# Designing a minibinder against an archaeal dihydrofolate reductase

The target is dihydrofolate reductase from Candidatus Nanohaloarchaea.

Target sequence: MKKIIIAAMDEENAIGKKGEIPWHYPEDLKHFKEKTTGHSVLMGRKTYLSLPEGFRPLPDRENIVLTRSNPNLDGSVKIVNSLDEAYESAENEKLFIAGGASVYEQTLNDADKMILTRVPGNHDGDTFFPEWNEENWELESRREEKELVFEEFTHKN

Starting binder: NEEEEEEELSKAEAQMLMEKLAELIDRLERRLEAARAAGSSKAEELEKMLREAKKLLMVFGLGFESSEEAKAMAKALLERFGDVDEDD

Predicted complex (target, then binder):
Amino acid sequence: MKKIIIAAMDEENAIGKKGEIPWHYPEDLKHFKEKTTGHSVLMGRKTYLSLPEGFRPLPDRENIVLTRSNPNLDGSVKIVNSLDEAYESAENEKLFIAGGASVYEQTLNDADKMILTRVPGNHDGDTFFPEWNEENWELESRREEKELVFEEFTHKN
Amino acid sequence: NEEEEEEELSKAEAQMLMEKLAELIDRLERRLEAARAAGSSKAEELEKMLREAKKLLMVFGLGFESSEEAKAMAKALLERFGDVDEDD
Repeated sequence: MKKIIIAAMDEENAIGKKGEIPWHYPEDLKHFKEKTTGHSVLMGRKTYLSLPEGFRPLPDRENIVLTRSNPNLDGSVKIVNSLDEAYESAENEKLFIAGGASVYEQTLNDADKMILTRVPGNHDGDTFFPEWNEENWELESRREEKELVFEEFTHKN
Repeated sequence: NEEEEEEELSKAEAQMLMEKLAELIDRLERRLEAARAAGSSKAEELEKMLREAKKLLMVFGLGFESSEEAKAMAKALLERFGDVDEDD
């Protein structure tokens, strides 16, 4: 199973503001859907609950929610209490790690790949992608589309 | 295959609505900034429309392209903005 971090961040590495994504790029939403459809997606509780009510779980993907509590979540989702449980229970060849910040930080050393979207500008975010050591990662591809840059990194191990 | 053709048409419509919603969001942000600077009573309505547009864009982008409810909500919002814009 491949563990793949997928994230979008601005020039200050912000990934959110007040529990929301502060930009709106259809190309990034399409990119996320295309990469994750047919696979497993791991989200923290706050990230999962940030999806609009009535429009969760994400369709055509195994939704896995990492939480230490037993929340009353709508829909048919797989609830796990640890990363080991998430990794063991994921039913697909690829497990996409889709945030939030705490989940990104906890999974950085476990991930085989990172798929990052670079959003232009400073959006005054309050939640950030964790610092990571670029020496441990090899840039495999970089593609520009309109205002966005899509990057893929492979973990050097 | 008739099922595959209907699915492709539904995705094309959702993609068109996403593009229109993105344009609407840009217009709403500019209108909201202007309304706040002028102290206009329209600011609250514009802010509500902006939140709704952003929600719908996310709904379509995350894979609800076949949701007739989401499509209807998007079309209604686009019509509401057209009315608000013309009243200037």

All structures and binding effects described here are computer predictions rather than laboratory measurements.

## The binder's loop and the target's His24

With F64Y+S67N, the binder is predicted to hold the target more tightly than the starting design does. In the binder's loop, Phe64 rests against the target's Phe55 and Pro59. Tyrosine keeps that packing, and its hydroxyl adds a hydrogen bond to the backbone of target Pro57. Binder Leu62 also picks up target Pro52, while Asn67, like the serine before it, only grazes target Phe55. The hydrogen bond is the likeliest source of the gain, though the two substitutions are not tested apart. This candidate becomes the reference, the best design so far, on which the next is built.

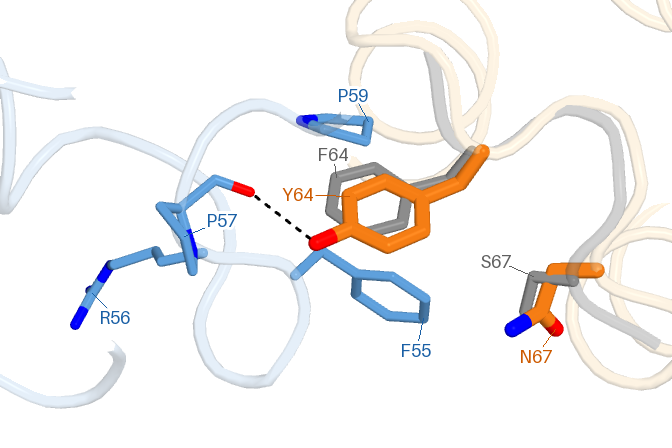
F64Y+S67N near target Phe55, Arg56, Pro57 and Pro59, with old side chains in gray, new ones in orange and target residues in blue. Here and below, any dashes link polar atoms that lie close in one sampled model; the discussion ignores those that don't recur across predictions.

Grafting I25A+L57Q onto the reference loosens its modelled grip. Binder Ile25, in helix 1, and Leu57, in helix 2, both lean on target His24, and their replacements still do. But Gln57 gives up leucine's contact with target Leu29, and binder Leu62 slips off target Pro52. A smaller side chain and a more polar one probably leave less hydrophobic surface buried, so the reference stays.

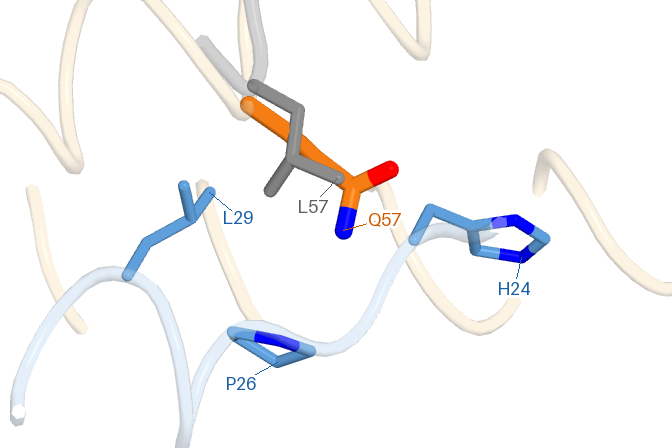
L57Q beside target His24, Pro26 and Leu29.

Let's talk about D26L. It makes little difference to predicted binding. Asp26, in the binder's first helix, forms a hydrogen bond with target His24, whereas leucine finds no lasting partner. The bond seems to be worth little, perhaps because water can satisfy both groups nearly as well. Asp26 is retained.

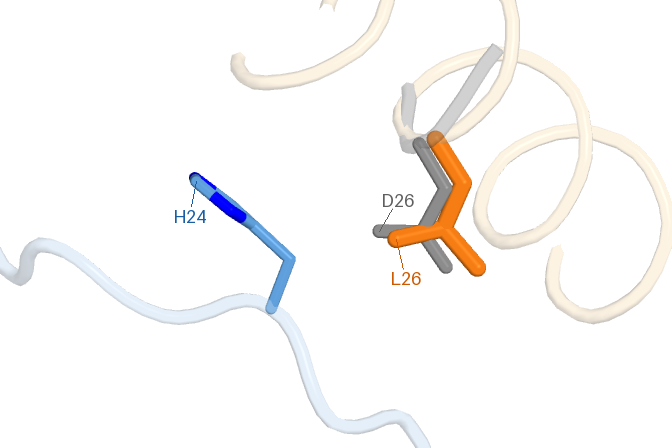
D26L beside target His24.

With Y64L+E65K, the binder is expected to bind far less tightly. Leu64 packs against target Pro52, Phe55, Leu58 and Pro59, but it has no hydroxyl to offer the backbone of Pro57. Next door in the binder's loop, Glu65 forms a salt bridge with target Lys33. Lysine replaces that attraction with a like charge and merely brushes target Phe55. Contacts shuffle elsewhere too, including a new hydrogen bond from binder Glu29 to target His24. The lost polar pairings in the loop plausibly outweigh all this, and neither substitution is kept.

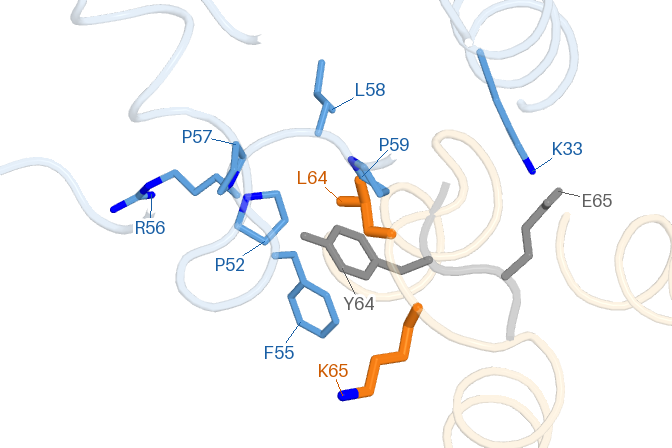
Y64L+E65K among target Lys33, Pro52, Phe55, Arg56, Pro57, Leu58 and Pro59.

## The helices facing target Pro26 and Pro52

Adding K55L+M58R to the reference weakens its computed hold. Both positions lie in the binder's second helix. Lys55 lies against target Pro52 and Phe55, while leucine reaches only Pro52. Arg58 preserves methionine's contact with Pro52 and adds a hydrogen bond to the backbone of target Ser50. That bond may not repay the cost of bringing a charge against a nonpolar surface, although the leucine could share the blame. The pair is dropped.

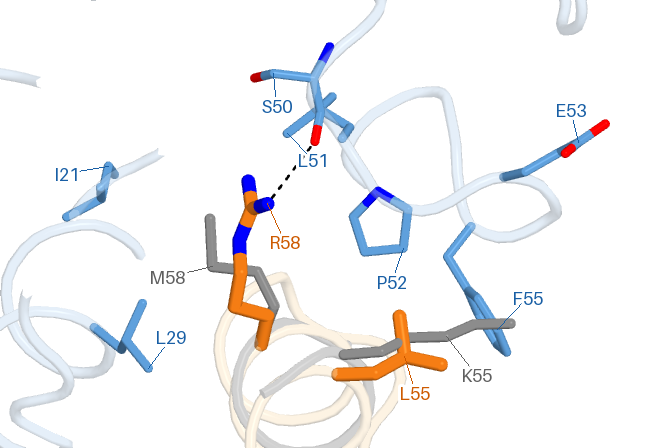
M58R+K55L with target Ile21, Leu29, Ser50, Leu51, Pro52, Glu53 and Phe55.

Let's talk about L57R+V59I. It badly hurts predicted binding, and the binder no longer has a reliable placement on the target. In the reference, binder Leu57 packs against target His24 and Leu29, and Val59 against target Pro52 and Phe55. Arginine would put a charge into the first patch and isoleucine could crowd the second, but without trustworthy contacts these remain guesses. The reference stands.

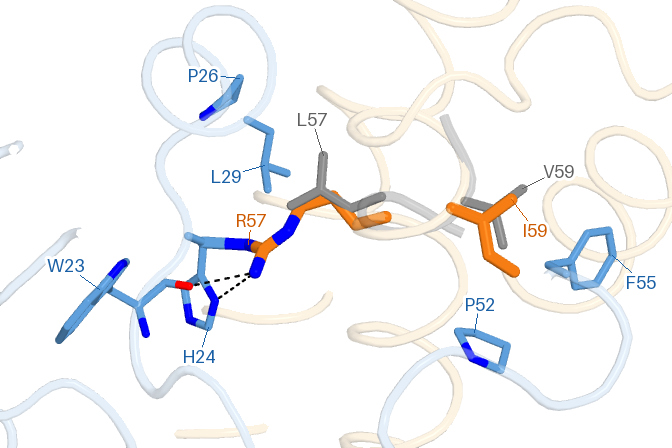
L57R+V59I with target Trp23, His24, Pro26, Leu29, Pro52 and Phe55.

With A22D+G63D, modelled binding is much weaker, and where the binder sits becomes uncertain. Ala22, in helix 1, normally rests on target Pro26, whose nonpolar ring has little to offer an aspartate. Gly63, in the binder's loop, only skims target Lys33, Pro59 and Arg61. An acid might seem a good match for those basic neighbors, but glycine can adopt backbone shapes that other residues find costly. Either substitution could be responsible, and both are set aside.

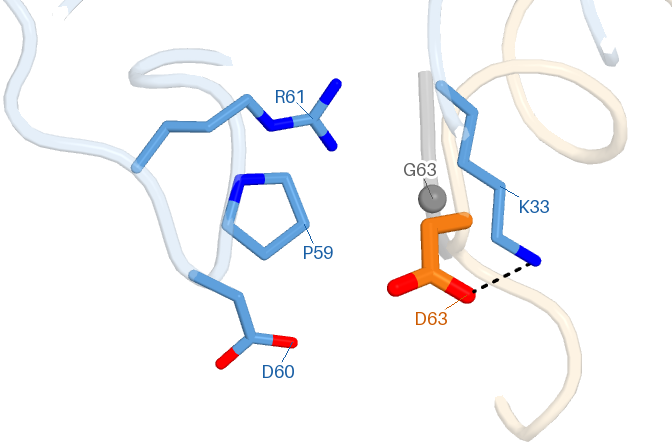
G63D near target Lys33, Pro59, Asp60 and Arg61.

Grafting M18Q+K55L onto the reference sharply loosens its predicted grip. Met18, in the binder's first helix, covers target Pro26 and Leu29. Glutamine is similar in length but polar, and settles on neither. Leu55 again touches target Pro52 without reaching Phe55. Binder Leu57 also loses target Leu29, and binder Leu62 loses Pro52, suggesting that the hydrophobic packing loosens well beyond the substituted positions. The candidate goes no further.

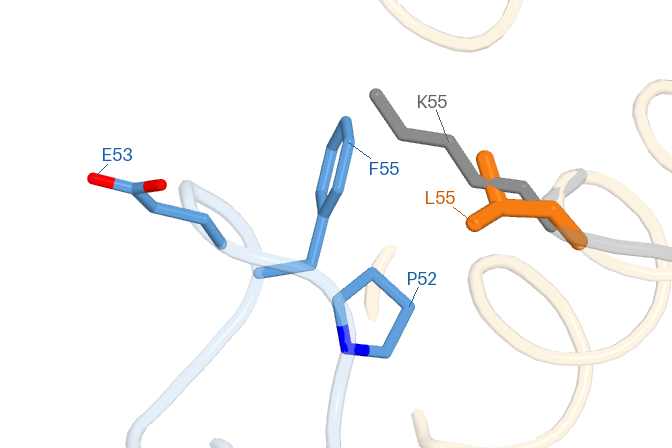
K55L beside target Pro52, Glu53 and Phe55.

Let's talk about E29P+V59P. It is expected to hurt binding severely. Binder Glu29 has only a glancing contact with target His24, which proline loses, and at binder position 59 proline keeps target Phe55 but not Pro52. Binder Met18, Lys55 and Leu62 each lose a partner too, though Leu62 gains target Leu29. Both substitutions fall in helices, where proline lacks the backbone NH needed for the usual hydrogen bonding, so distorted helices are a reasonable explanation. Neither is carried forward.

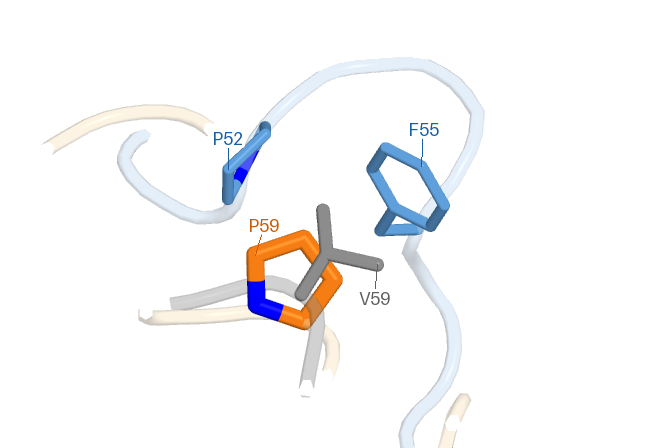
V59P against target Pro52 and Phe55.

## Around target Phe55 and the edges of the interface

With K55M+A72S, the binder appears in the model to bind about as tightly as the reference. Methionine at binder position 55 keeps target Pro52 and lets go of Phe55, while position 72, in helix 3, has no persistent target contact as either residue. Leucine at 55 loses the same Phe55 contact, so that loss alone probably does not account for the weaker K55L candidates. The reference is unchanged.

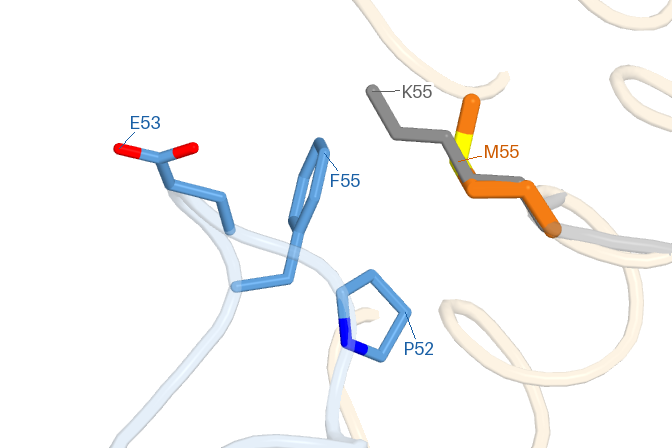
K55M beside target Pro52, Glu53 and Phe55.

Putting M58Q+E65F into the reference greatly weakens its computed grip and leaves the binding arrangement in doubt. The pair removes the binder methionine that packs on target Pro52 and the glutamate that pairs with target Lys33. A polar group facing a proline and an aromatic ring that cannot form the salt bridge both look like mismatches, but their effects cannot be separated. Both are discarded.

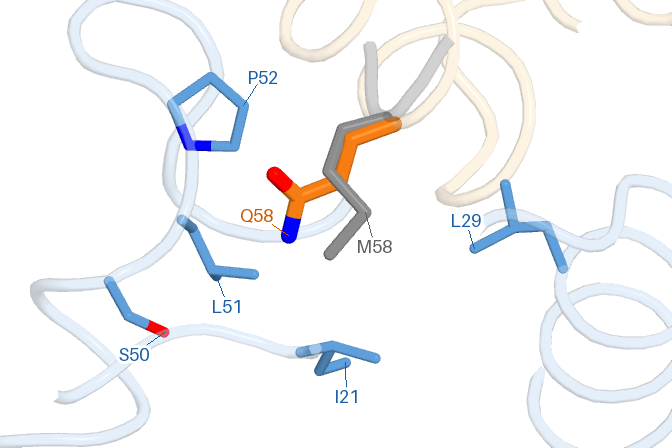
M58Q with target Ile21, Leu29, Ser50, Leu51 and Pro52.

Let's talk about E6R+D26A. It leaves predicted binding essentially where it was. Position 6, early in the binder's first helix, makes no stable contact with the target under either charge. Ala26 forfeits the hydrogen bond to target His24, just as leucine does, which strengthens the inference that this bond is dispensable. The reference remains in place.

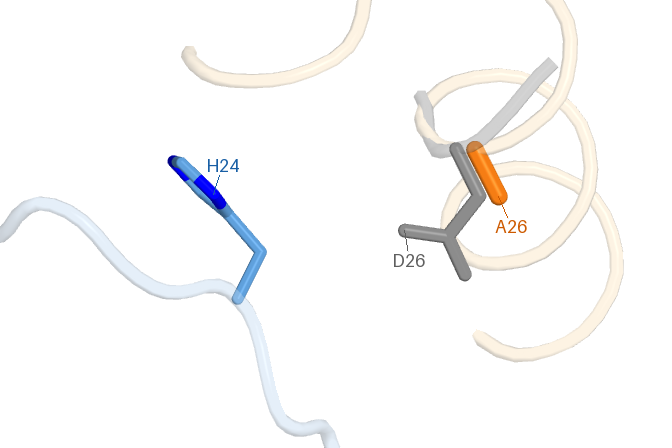
D26A beside target His24.

With V59A, the binder is predicted to bind more tightly. Valine in helix 2 touches target Pro52 and Phe55, whereas alanine touches only Phe55, and binder Leu62 loses Pro52 as well. The contacts therefore do not explain the gain. Alanine favors helices more than valine, isoleucine or proline does, and its small size may let this helix sit more comfortably against the target. Either idea would fit the earlier candidates at this position. Ala59 joins the reference.

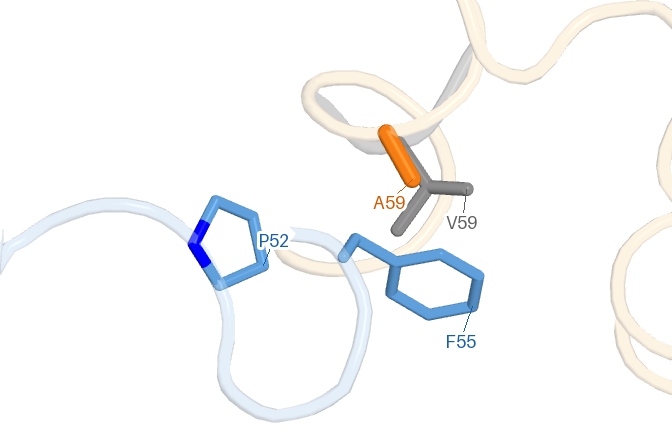
V59A against target Pro52 and Phe55.

## The patch at target Pro26 and Leu29, and its neighbors

Grafting M18E+E29V onto the reference loosens its expected grip a great deal. Glutamate at binder position 18 abandons methionine's packing on target Pro26 and Leu29, and nearby binder Ala22 comes off Pro26 too. Val29 loses only a faint touch on target His24. As with Gln18, a polar side chain seems ill suited to this nonpolar patch, though both come with a second substitution. The pair is not adopted.

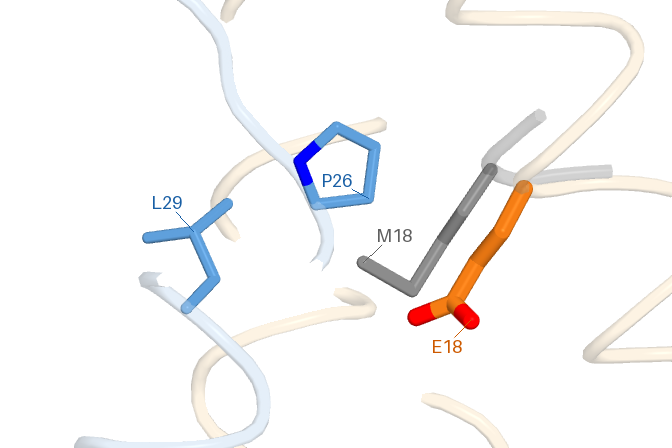
M18E near target Pro26 and Leu29.

Let's talk about M49Y+L57Y. It helps binding in the model. Both positions are in the binder's second helix, but 49 has no regular target contact before or after. Tyr57 keeps leucine's contacts with target His24 and Leu29, extends to Pro26 and forms a hydrogen bond with the backbone of target Tyr25. Binder Glu19 now meets Pro26 as well, and binder Met58 meets Leu29.

Tyr57 is the probable contributor, although an indirect effect of Tyr49 cannot be excluded. Like Tyr64, it combines a broad packing surface with a hydroxyl that reaches the target's backbone, whereas glutamine and arginine bring polarity without the ring. Both substitutions enter the reference.

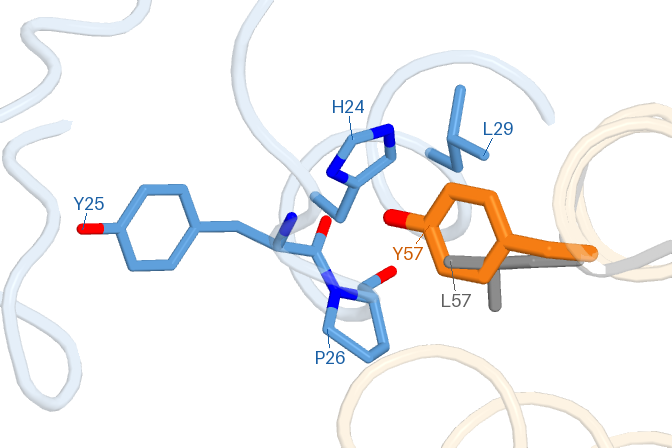
L57Y with target His24, Tyr25, Pro26 and Leu29.

With E65D+A72S, the binder's predicted hold is about the same. The shorter aspartate in the binder's loop loses glutamate's packing against target Lys33 but preserves the salt bridge, and Ser72 again stays clear of the target. Set beside the lysine and phenylalanine candidates, this suggests that negative charge matters more than length at position 65. The reference keeps Glu65 and Ala72.

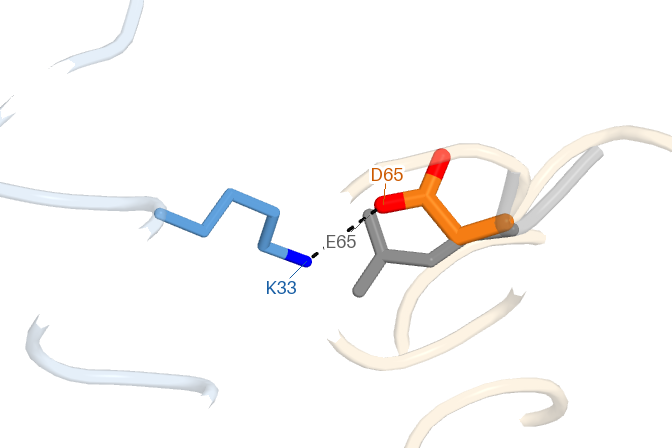
E65D beside target Lys33.

Swapping M18V into the reference leaves its modelled grip roughly unchanged. Valine in helix 1 still packs on target Pro26 but falls short of Leu29, which binder Tyr57 and Met58 cover in the reference. Unlike glutamine and glutamate, it keeps the position nonpolar, and that may be enough. Met18 stays.

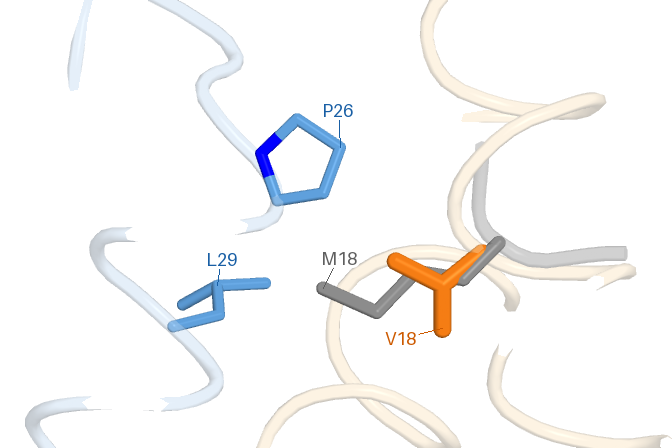
M18V near target Pro26 and Leu29.

Let's talk about M58L. It has no clear effect on computed binding. Leucine in helix 2 packs against target Leu29 and Pro52, just as methionine does. Given the weaker candidates carrying arginine or glutamine here, the position seems to call for hydrophobic bulk rather than methionine in particular. The reference is retained.

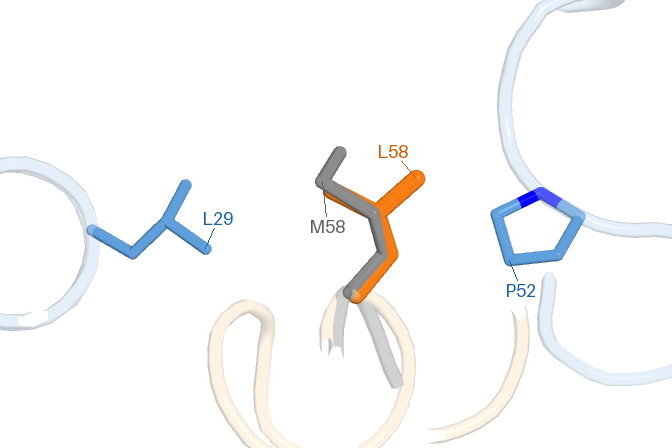
M58L between target Leu29 and Pro52.

## The whole interface

The best design overall carries M49Y+L57Y+V59A+F64Y+S67N. It is predicted to bind far better than the starting design, and its interface is modelled with confidence.

Final binder: NEEEEEEELSKAEAQMLMEKLAELIDRLERRLEAARAAGSSKAEELEKYLREAKKLYMAFGLGYESNEEAKAMAKALLERFGDVDEDD

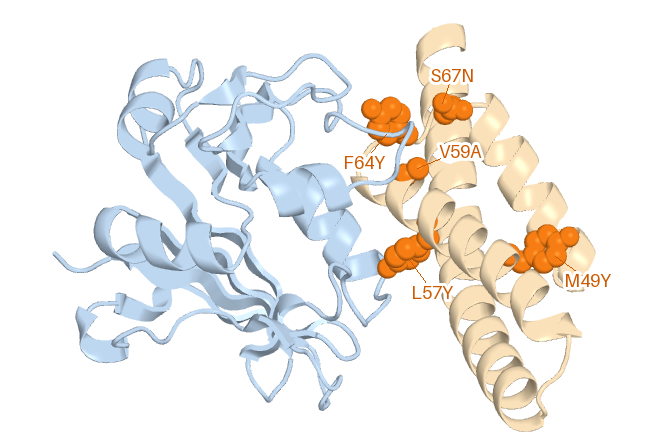
The final complex, with the target in pale blue, the binder in pale orange and side chains that differ from the start as orange spheres.

The predictions favor a binder that covers the target's nonpolar surface and adds well-placed hydrogen bonds to its backbone. Tyrosine does both at binder position 57, over target His24, Pro26 and Leu29 with a bond to Tyr25, and at position 64, over target Phe55 and Pro59 with bonds to Arg56 and Pro57 in the final model.

Around those rings, the favored side chains are hydrophobic: methionine or valine at binder position 18, methionine or leucine at 58, and a small alanine at 59 against target Phe55. Position 65 appears to want an acid to pair with target Lys33. Binder Leu62, which packs on target Phe32 and Leu58 and bonds through its backbone to Arg61, is never substituted, so its tolerance is unknown. Positions 6, 26 and 72 look forgiving.

The predictions argue against prolines in the helices, loss of the acid at 65, aspartates at 22 and 63, and polar or charged replacements at 18, 57 and 58 that give up hydrophobic character. These warnings all come from paired substitutions, so the blame on any one residue is an inference.